# Side-chain replacements in a minibinder against a tetracyclin repressor-like domain

The target is a bacterial tetracyclin repressor-like C-terminal domain-containing protein.

Target sequence: MATVKNTSKKSTTKTKKTTRDAIVSAYMDYVLMTETYPKSVYKFCKEHKFEEQEFYEHFASFKNLETSIWSDFYSLTITLLHKSEDYQQYANREKLLTFYYTFFEMLTANRSYVLMVLSKYEMPLKNLEQLKQLRQDVKEFAKGLISDANEGKKIKALQKNEMVFSEATWVQLLFLMKFWKEDNSPGFEKTDMAIEKSVNTVFDVFDNTPLESIIDLGKFLWQNKPA

Starting binder: MSKPERIILAAYELFKRIMFGDDDYTFSDYYKETKKMIKITIDELRNNDGLSPEIRKMLLLALYILVNFKYILASPNDD

Structure prediction before any mutation:
Amino acid sequence: MATVKNTSKKSTTKTKKTTRDAIVSAYMDYVLMTETYPKSVYKFCKEHKFEEQEFYEHFASFKNLETSIWSDFYSLTITLLHKSEDYQQYANREKLLTFYYTFFEMLTANRSYVLMVLSKYEMPLKNLEQLKQLRQDVKEFAKGLISDANEGKKIKALQKNEMVFSEATWVQLLFLMKFWKEDNSPGFEKTDMAIEKSVNTVFDVFDNTPLESIIDLGKFLWQNKPA
Amino acid sequence: MSKPERIILAAYELFKRIMFGDDDYTFSDYYKETKKMIKITIDELRNNDGLSPEIRKMLLLALYILVNFKYILASPNDD
Repeated sequence: MATVKNTSKKSTTKTKKTTRDAIVSAYMDYVLMTETYPKSVYKFCKEHKFEEQEFYEHFASFKNLETSIWSDFYSLTITLLHKSEDYQQYANREKLLTFYYTFFEMLTANRSYVLMVLSKYEMPLKNLEQLKQLRQDVKEFAKGLISDANEGKKIKALQKNEMVFSEATWVQLLFLMKFWKEDNSPGFEKTDMAIEKSVNTVFDVFDNTPLESIIDLGKFLWQNKPA
Repeated sequence: MSKPERIILAAYELFKRIMFGDDDYTFSDYYKETKKMIKITIDELRNNDGLSPEIRKMLLLALYILVNFKYILASPNDD
């Protein structure tokens, strides 16, 4: 970045003509400082000096805002990947590894917020609803990784392989998020190991890797399950 | 539909039920189903010498998804 990006994060906590980022920051701060969730858009806006219209210009609801924050994590990850000229030349295995390492670095930078929202509801499956747009984004990313091999082909068997791989990648991200959430190792070193093993296993399956590699992944995950 | 294709379909239907949450099942209920499907899938991979490369790959991907779900669904006291 050649221009002096001056210190906008140092001084931009709230503006009267709200940018989207100010509302997101206020929401994340609210959740962390109060350890609860706002119920009323009107009250939230009054307390943070936003006009309610400014909120609705960007978000239909707090649920939409939460979903959008996950999309922001994804979008920033993609932006960071594409800043590297080397990334564009990586094999698909390295692209997926780099995506996960970068994404989890971003989650770690926001760990307190992420832990709060992932445990928002007592019903664990309900905590995944906020991830619906992230799921679509990750599935499209995963499809992009293998679409080169399927170039120009529109047969059903090929589309099914892309769909299965994209769903497998989404499930892989979900398990990595749980592993990371429960990781007690310094610097989340065990999460880095889980990323590497998981990515290698899914790509080894594409090369007809022996069944034992998948069993070994399962054993590693279980042995490193938090007590 | 062949047996391995039925297994692949069953794994995919279980995946959709877990992800879209359309029934009254708990994580414990899905964990038990996932363990059962893992065993069925492993048995098919080990015992069916006639699997096409495409079907074998789909069974391995299904197994990979199921192993990840087992971890996701596990509570501290699950085996």

All structures and effects described here are computed, not measured, and may differ from real binding behavior.

## Step 1: Y71G

In the prediction, Y71G appears highly detrimental to binding. Y71, on the binder's third helix, lies against target F175, K178, F179 and L221, and its backbone hydrogen-bonds to K178. With glycine, the binder has no reliable placement, probably because a large nonpolar contact is gone and the helix is more flexible.

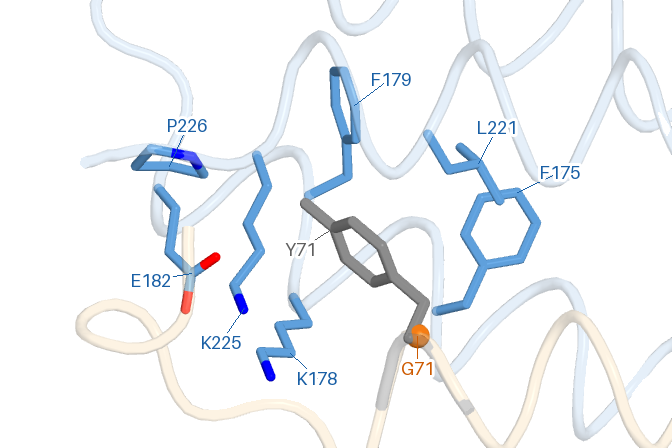
Y71G overlaid on the earlier pose near target F175, K178 and F179, with the old side chain gray, the new residue orange and target residues blue. Only one of the repeated predictions is pictured each time, with dashes for its possible hydrogen bonds; the text follows the consensus of the predictions, so the two can differ.

## Step 2: Y71N and I72L

The bottom line on Y71N with I72L is much poorer predicted binding. Binder I72 extends the Y71 patch, touching target L174 and F175 and making its own backbone hydrogen bond to K178. The variant cannot be docked with confidence. Small, polar asparagine seems ill suited here, but its effect cannot be separated from the leucine's.

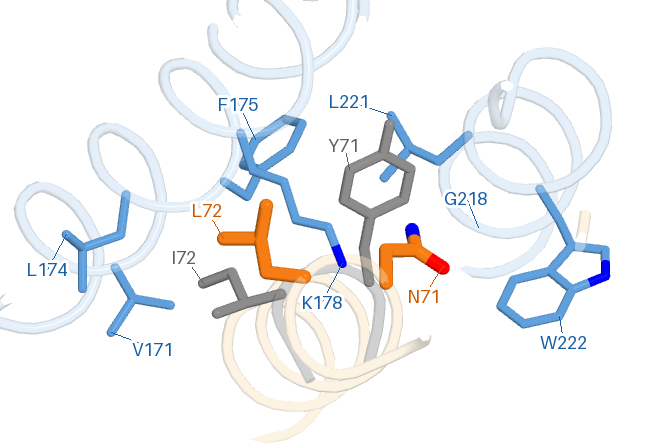
Y71N and I72L overlaid on the earlier pose near target L174, F175 and K178.

## Step 3: F15Y and F27I

According to the prediction, the F15Y/F27I variant binds better than the running best. On the binder's first helix, tyrosine keeps phenylalanine's contacts with target E167 and V171 and adds hydrogen bonds to R135 and E167. On the second helix, I27 meets target P124 and L125 just as F27 does. The new hydroxyl is a plausible cause, although neither replacement is tested alone. Both are carried forward.

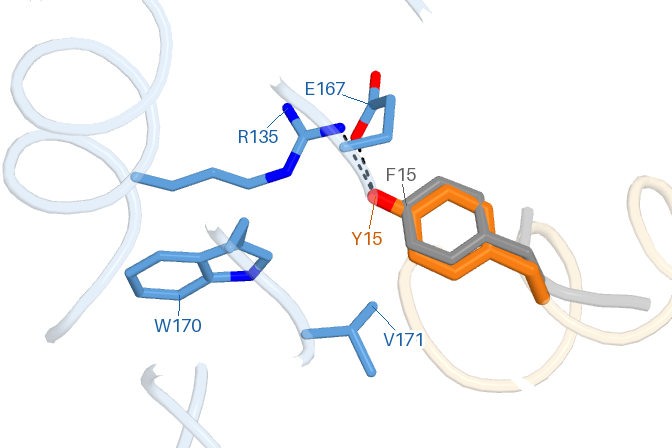
F15Y with target R135, E167, W170 and V171.

## Step 4: Y15H

Y15H appears detrimental to modelled binding. Histidine still hydrogen-bonds to target R135 and E167, but its smaller ring no longer rests on E167 and V171. This suggests that the site rewards packing as well as polar bonding, and Y15 stays.

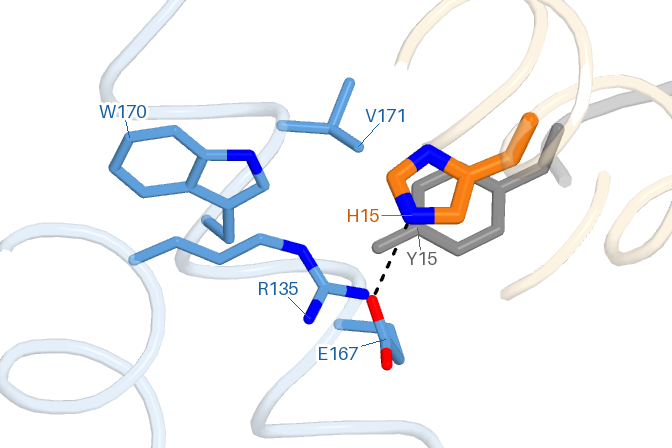
Y15H with target R135, E167 and V171.

## Step 5: R56Q

R56Q leaves predicted binding essentially unaffected. R56, on the binder's third helix, only grazes target T209, P210 and L211, and glutamine makes no lasting contact. There seems to be little to lose at this edge, and the running best keeps R56.

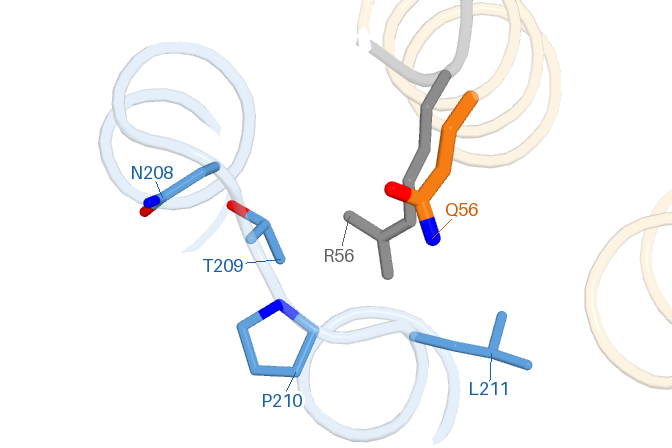
R56Q with target T209, P210 and L211.

## Step 6: I27N

The I27N variant is predicted to bind better than the running best. Binder position 27 gives up nonpolar contact with target P124 and L125 and gains a hydrogen bond to E122. An amide may suit this target loop because it can engage polar groups that isoleucine cannot. N27 is carried forward.

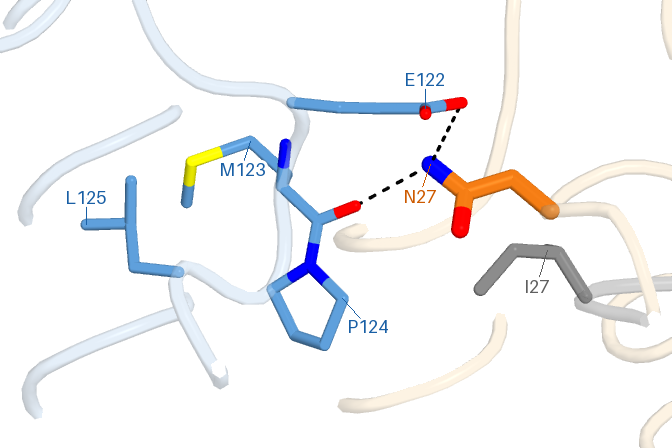
I27N with target E122, M123, P124 and L125.

## Step 7: K57L

K57L appears very damaging to computed binding. K57, on the binder's third helix, both leans on target F206 and hydrogen-bonds to its backbone. Leucine touches V205 and F206 but has no side-chain donor. The added nonpolar contact apparently cannot make up for the missing amine, and K57 stays.

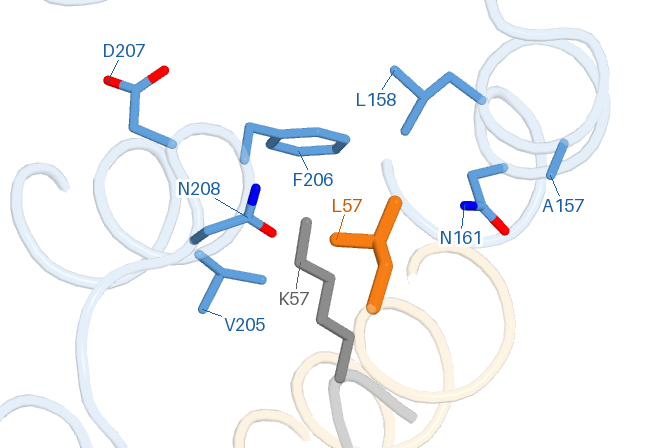
K57L with target V205, F206 and D207.

## Step 8: Y71L

For Y71L, the bottom line is no appreciable change in predicted binding. In the running best, Y71 contacts target F175, K178 and F179 and hydrogen-bonds to K178 and E182. Leucine keeps only F175 of these but reaches L221 and W222 as the binder shifts. Elsewhere, binder Y15 bonds to target R135 and binder I42 meets target L211 and I215, while binder N68 leaves target V171.

These exchanges may cancel out. Set beside glycine, leucine suggests that nonpolar bulk matters more here than aromaticity. Y71 is retained.

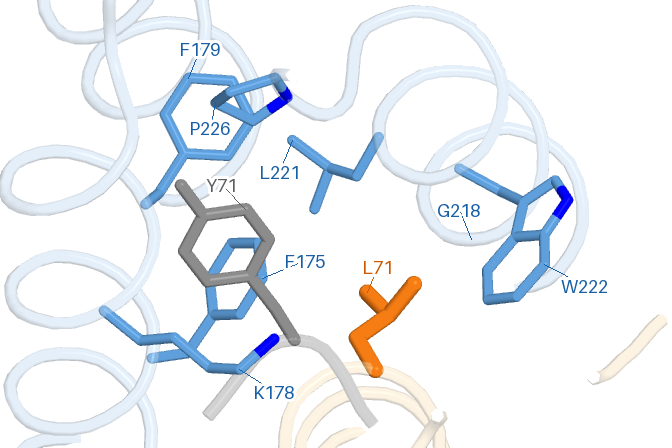
Y71L with target F175, F179, L221 and W222.

## Step 9: Y64K

According to the prediction, the Y64K variant binds far worse than the running best. Y64, midway along the binder's third helix, packs against target T201 and V202 and hydrogen-bonds to Q172 and the S198 backbone. Lysine preserves the packing but neither bond. The pose moves, and binder K57 loses its bond to target F206. A flexible, charged chain seems a poor substitute for a ring that holds its hydroxyl in place. Y64 stays.

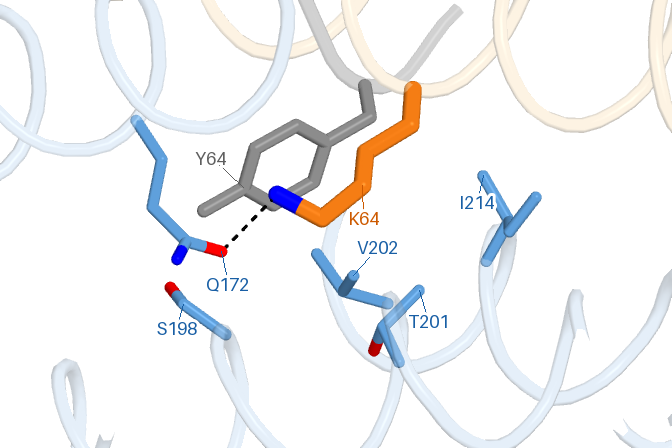
Y64K with target Q172, S198, T201 and V202.

## Step 10: L45M and L61I

Together, L45M and L61I appear strongly detrimental to predicted binding, leaving no dependable pose. In the running best, L45 on the second helix has no persistent target contact, whereas L61 on the third touches target F206. Isoleucine's branching near the backbone might disturb that fit, or methionine might alter the binder's own packing. The contacts do not settle which, and both leucines stay.

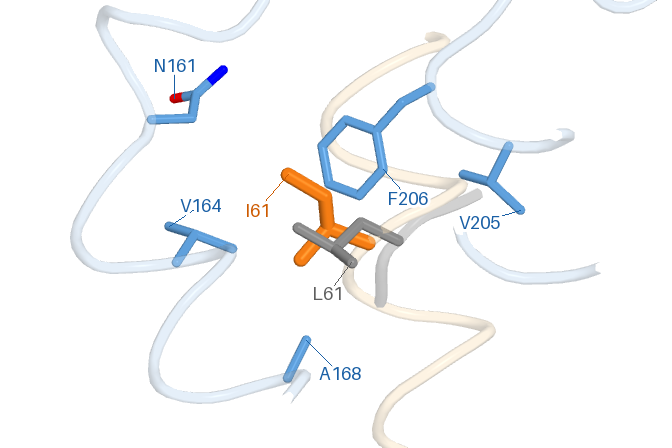
L61I overlaid on the earlier pose near target V164, V205 and F206.

## Step 11: L63A and Y71T

The net result of L63A with Y71T is much weaker modelled binding, with the binder's position uncertain. L63, on the third helix, has no stable target contact at this stage, while Y71 holds target F175, K178, F179 and E182. Threonine may be too small for that patch, though L63A could also contribute. Neither is kept.

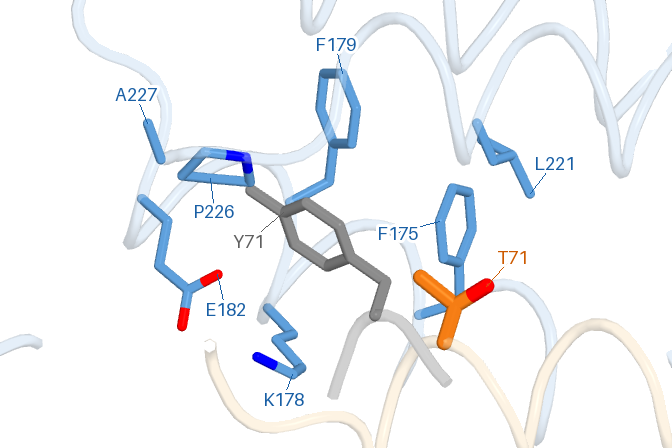
Y71T with target F175, K178, F179 and E182.

## Step 12: I42R and Y71R

The I42R/Y71R variant is expected to bind far worse than the running best, and no convincing complex emerges. I42, on the binder's second helix, makes no consistent target contact beforehand. Arginine at 71 offers size, but would bring positive charge next to target K178 and the rings of F175 and F179. That mismatch is plausible but not isolated from I42R, and both replacements are dropped.

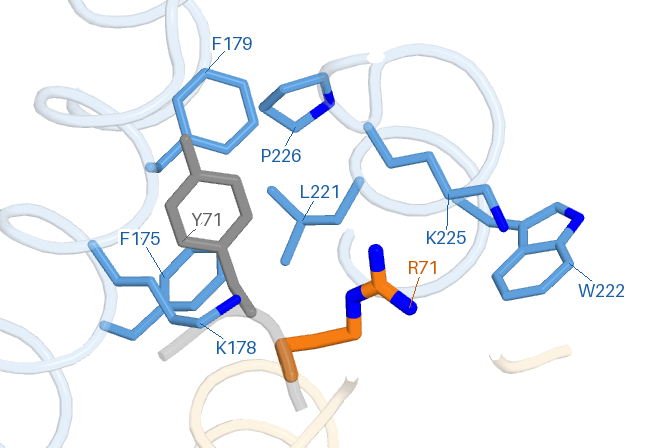
Y71R with target F175, K178 and F179.

## Step 13: N68L

N68L appears highly beneficial to predicted binding. Binder position 68 lies between Y64 and Y71 on the third helix, where asparagine presses a polar amide against target V171 and F175. Leucine keeps both contacts and adds Q172. A nonpolar side chain of similar size probably fits this hydrophobic surface without the cost of burying an amide. L68 is carried forward.

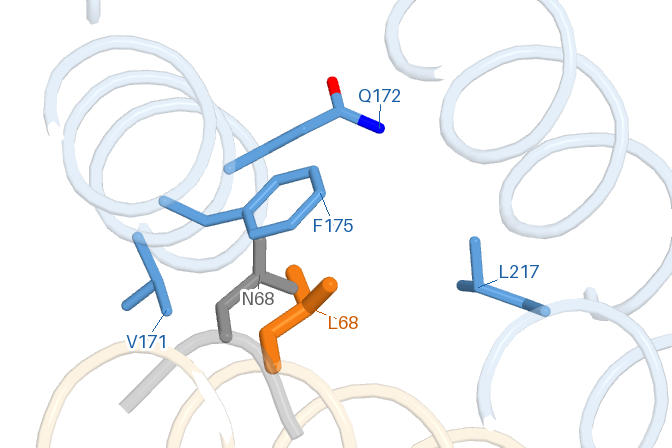
N68L with target V171, Q172 and F175.

## Step 14: I42V

The bottom line on I42V is that computed binding is about the same. Binder I42 now rests on target L211, and the shorter valine only brushes L211 and I215. Meanwhile, binder R56 gains hydrogen bonds to target N208 and the T209 backbone, which may offset the looser packing. I42 is retained.

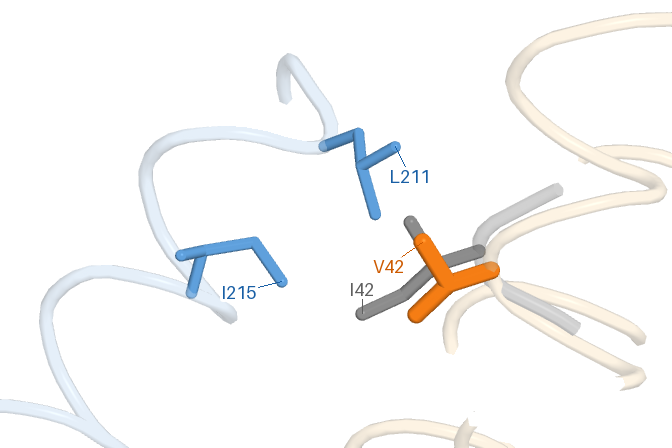
I42V with target L211 and I215.

## Step 15: I65M

According to the prediction, the I65M variant binds much like the running best. I65, on the binder's third helix, sits against target A168, and methionine also reaches V171. Either nonpolar side chain seems adequate, with no evident benefit from the extra reach, so I65 stays.

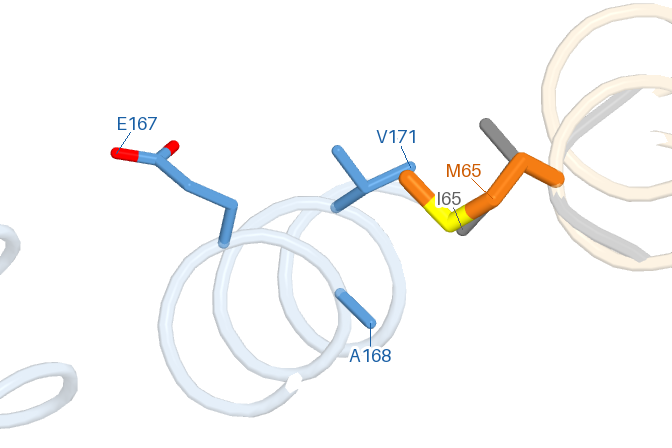
I65M with target A168 and V171.

## Step 16: I65D

I65D appears severely detrimental to modelled binding. Aspartate still touches target A168, but a carboxylate against that methyl group probably loses water without finding a partner. Farther away, binder N27 loses a hydrogen bond to the target M123 backbone, and binder I72 leaves target P124. New bonds from binder Y15 and R56, to target R135 and the T209 backbone respectively, do not compensate. I65 stays.

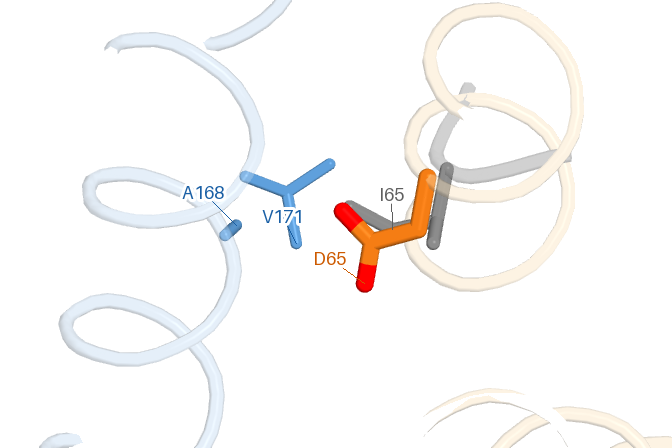
I65D with target A168 and V171.

## The resulting design

The best design overall is the one from step 13, carrying F15Y, F27N (by way of isoleucine) and N68L. Its interface is confidently modelled, and it is predicted to bind far better than the starting binder.

Final binder: MSKPERIILAAYELYKRIMFGDDDYTNSDYYKETKKMIKITIDELRNNDGLSPEIRKMLLLALYILVLFKYILASPNDD

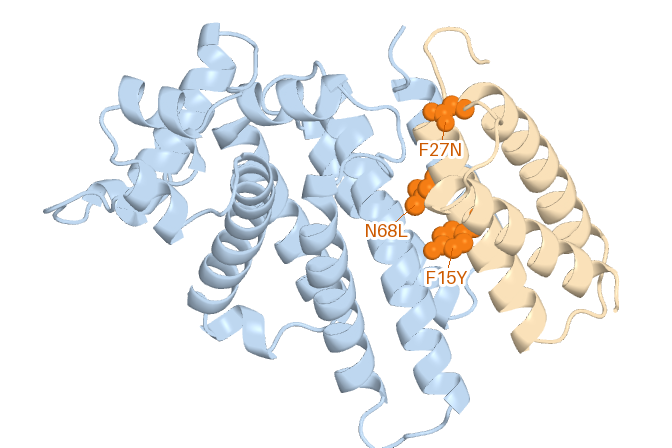
The final complex, with the target pale blue, the binder pale orange and side chains that differ from the start as orange spheres.

## What the target favors

The predictions favor an interface carried mainly by the binder's third helix, with nonpolar side chains facing target A168, V171 and F175. That means isoleucine or methionine at binder position 65, leucine at 68, and a bulky hydrophobe such as tyrosine or leucine at 71. Binder L60, L61 and I72 extend this surface, although none is varied alone.

Polar groups are favored where they have partners. Binder Y64 combines packing with bonds to target Q172 and S198, Y15 does so at target E167, and N27 engages the target loop at E122 or M123. Lysine is preferred to leucine at binder position 57, although its bond to target F206 is absent from the final model. Binder positions 42 and 56 tolerate the modest changes tried.

The predictions argue against glycine at 71, aspartate at 65, asparagine at 68, lysine at 64 and histidine at 15. Polar or charged residues at 71 also fare badly, though they are tested only alongside other replacements.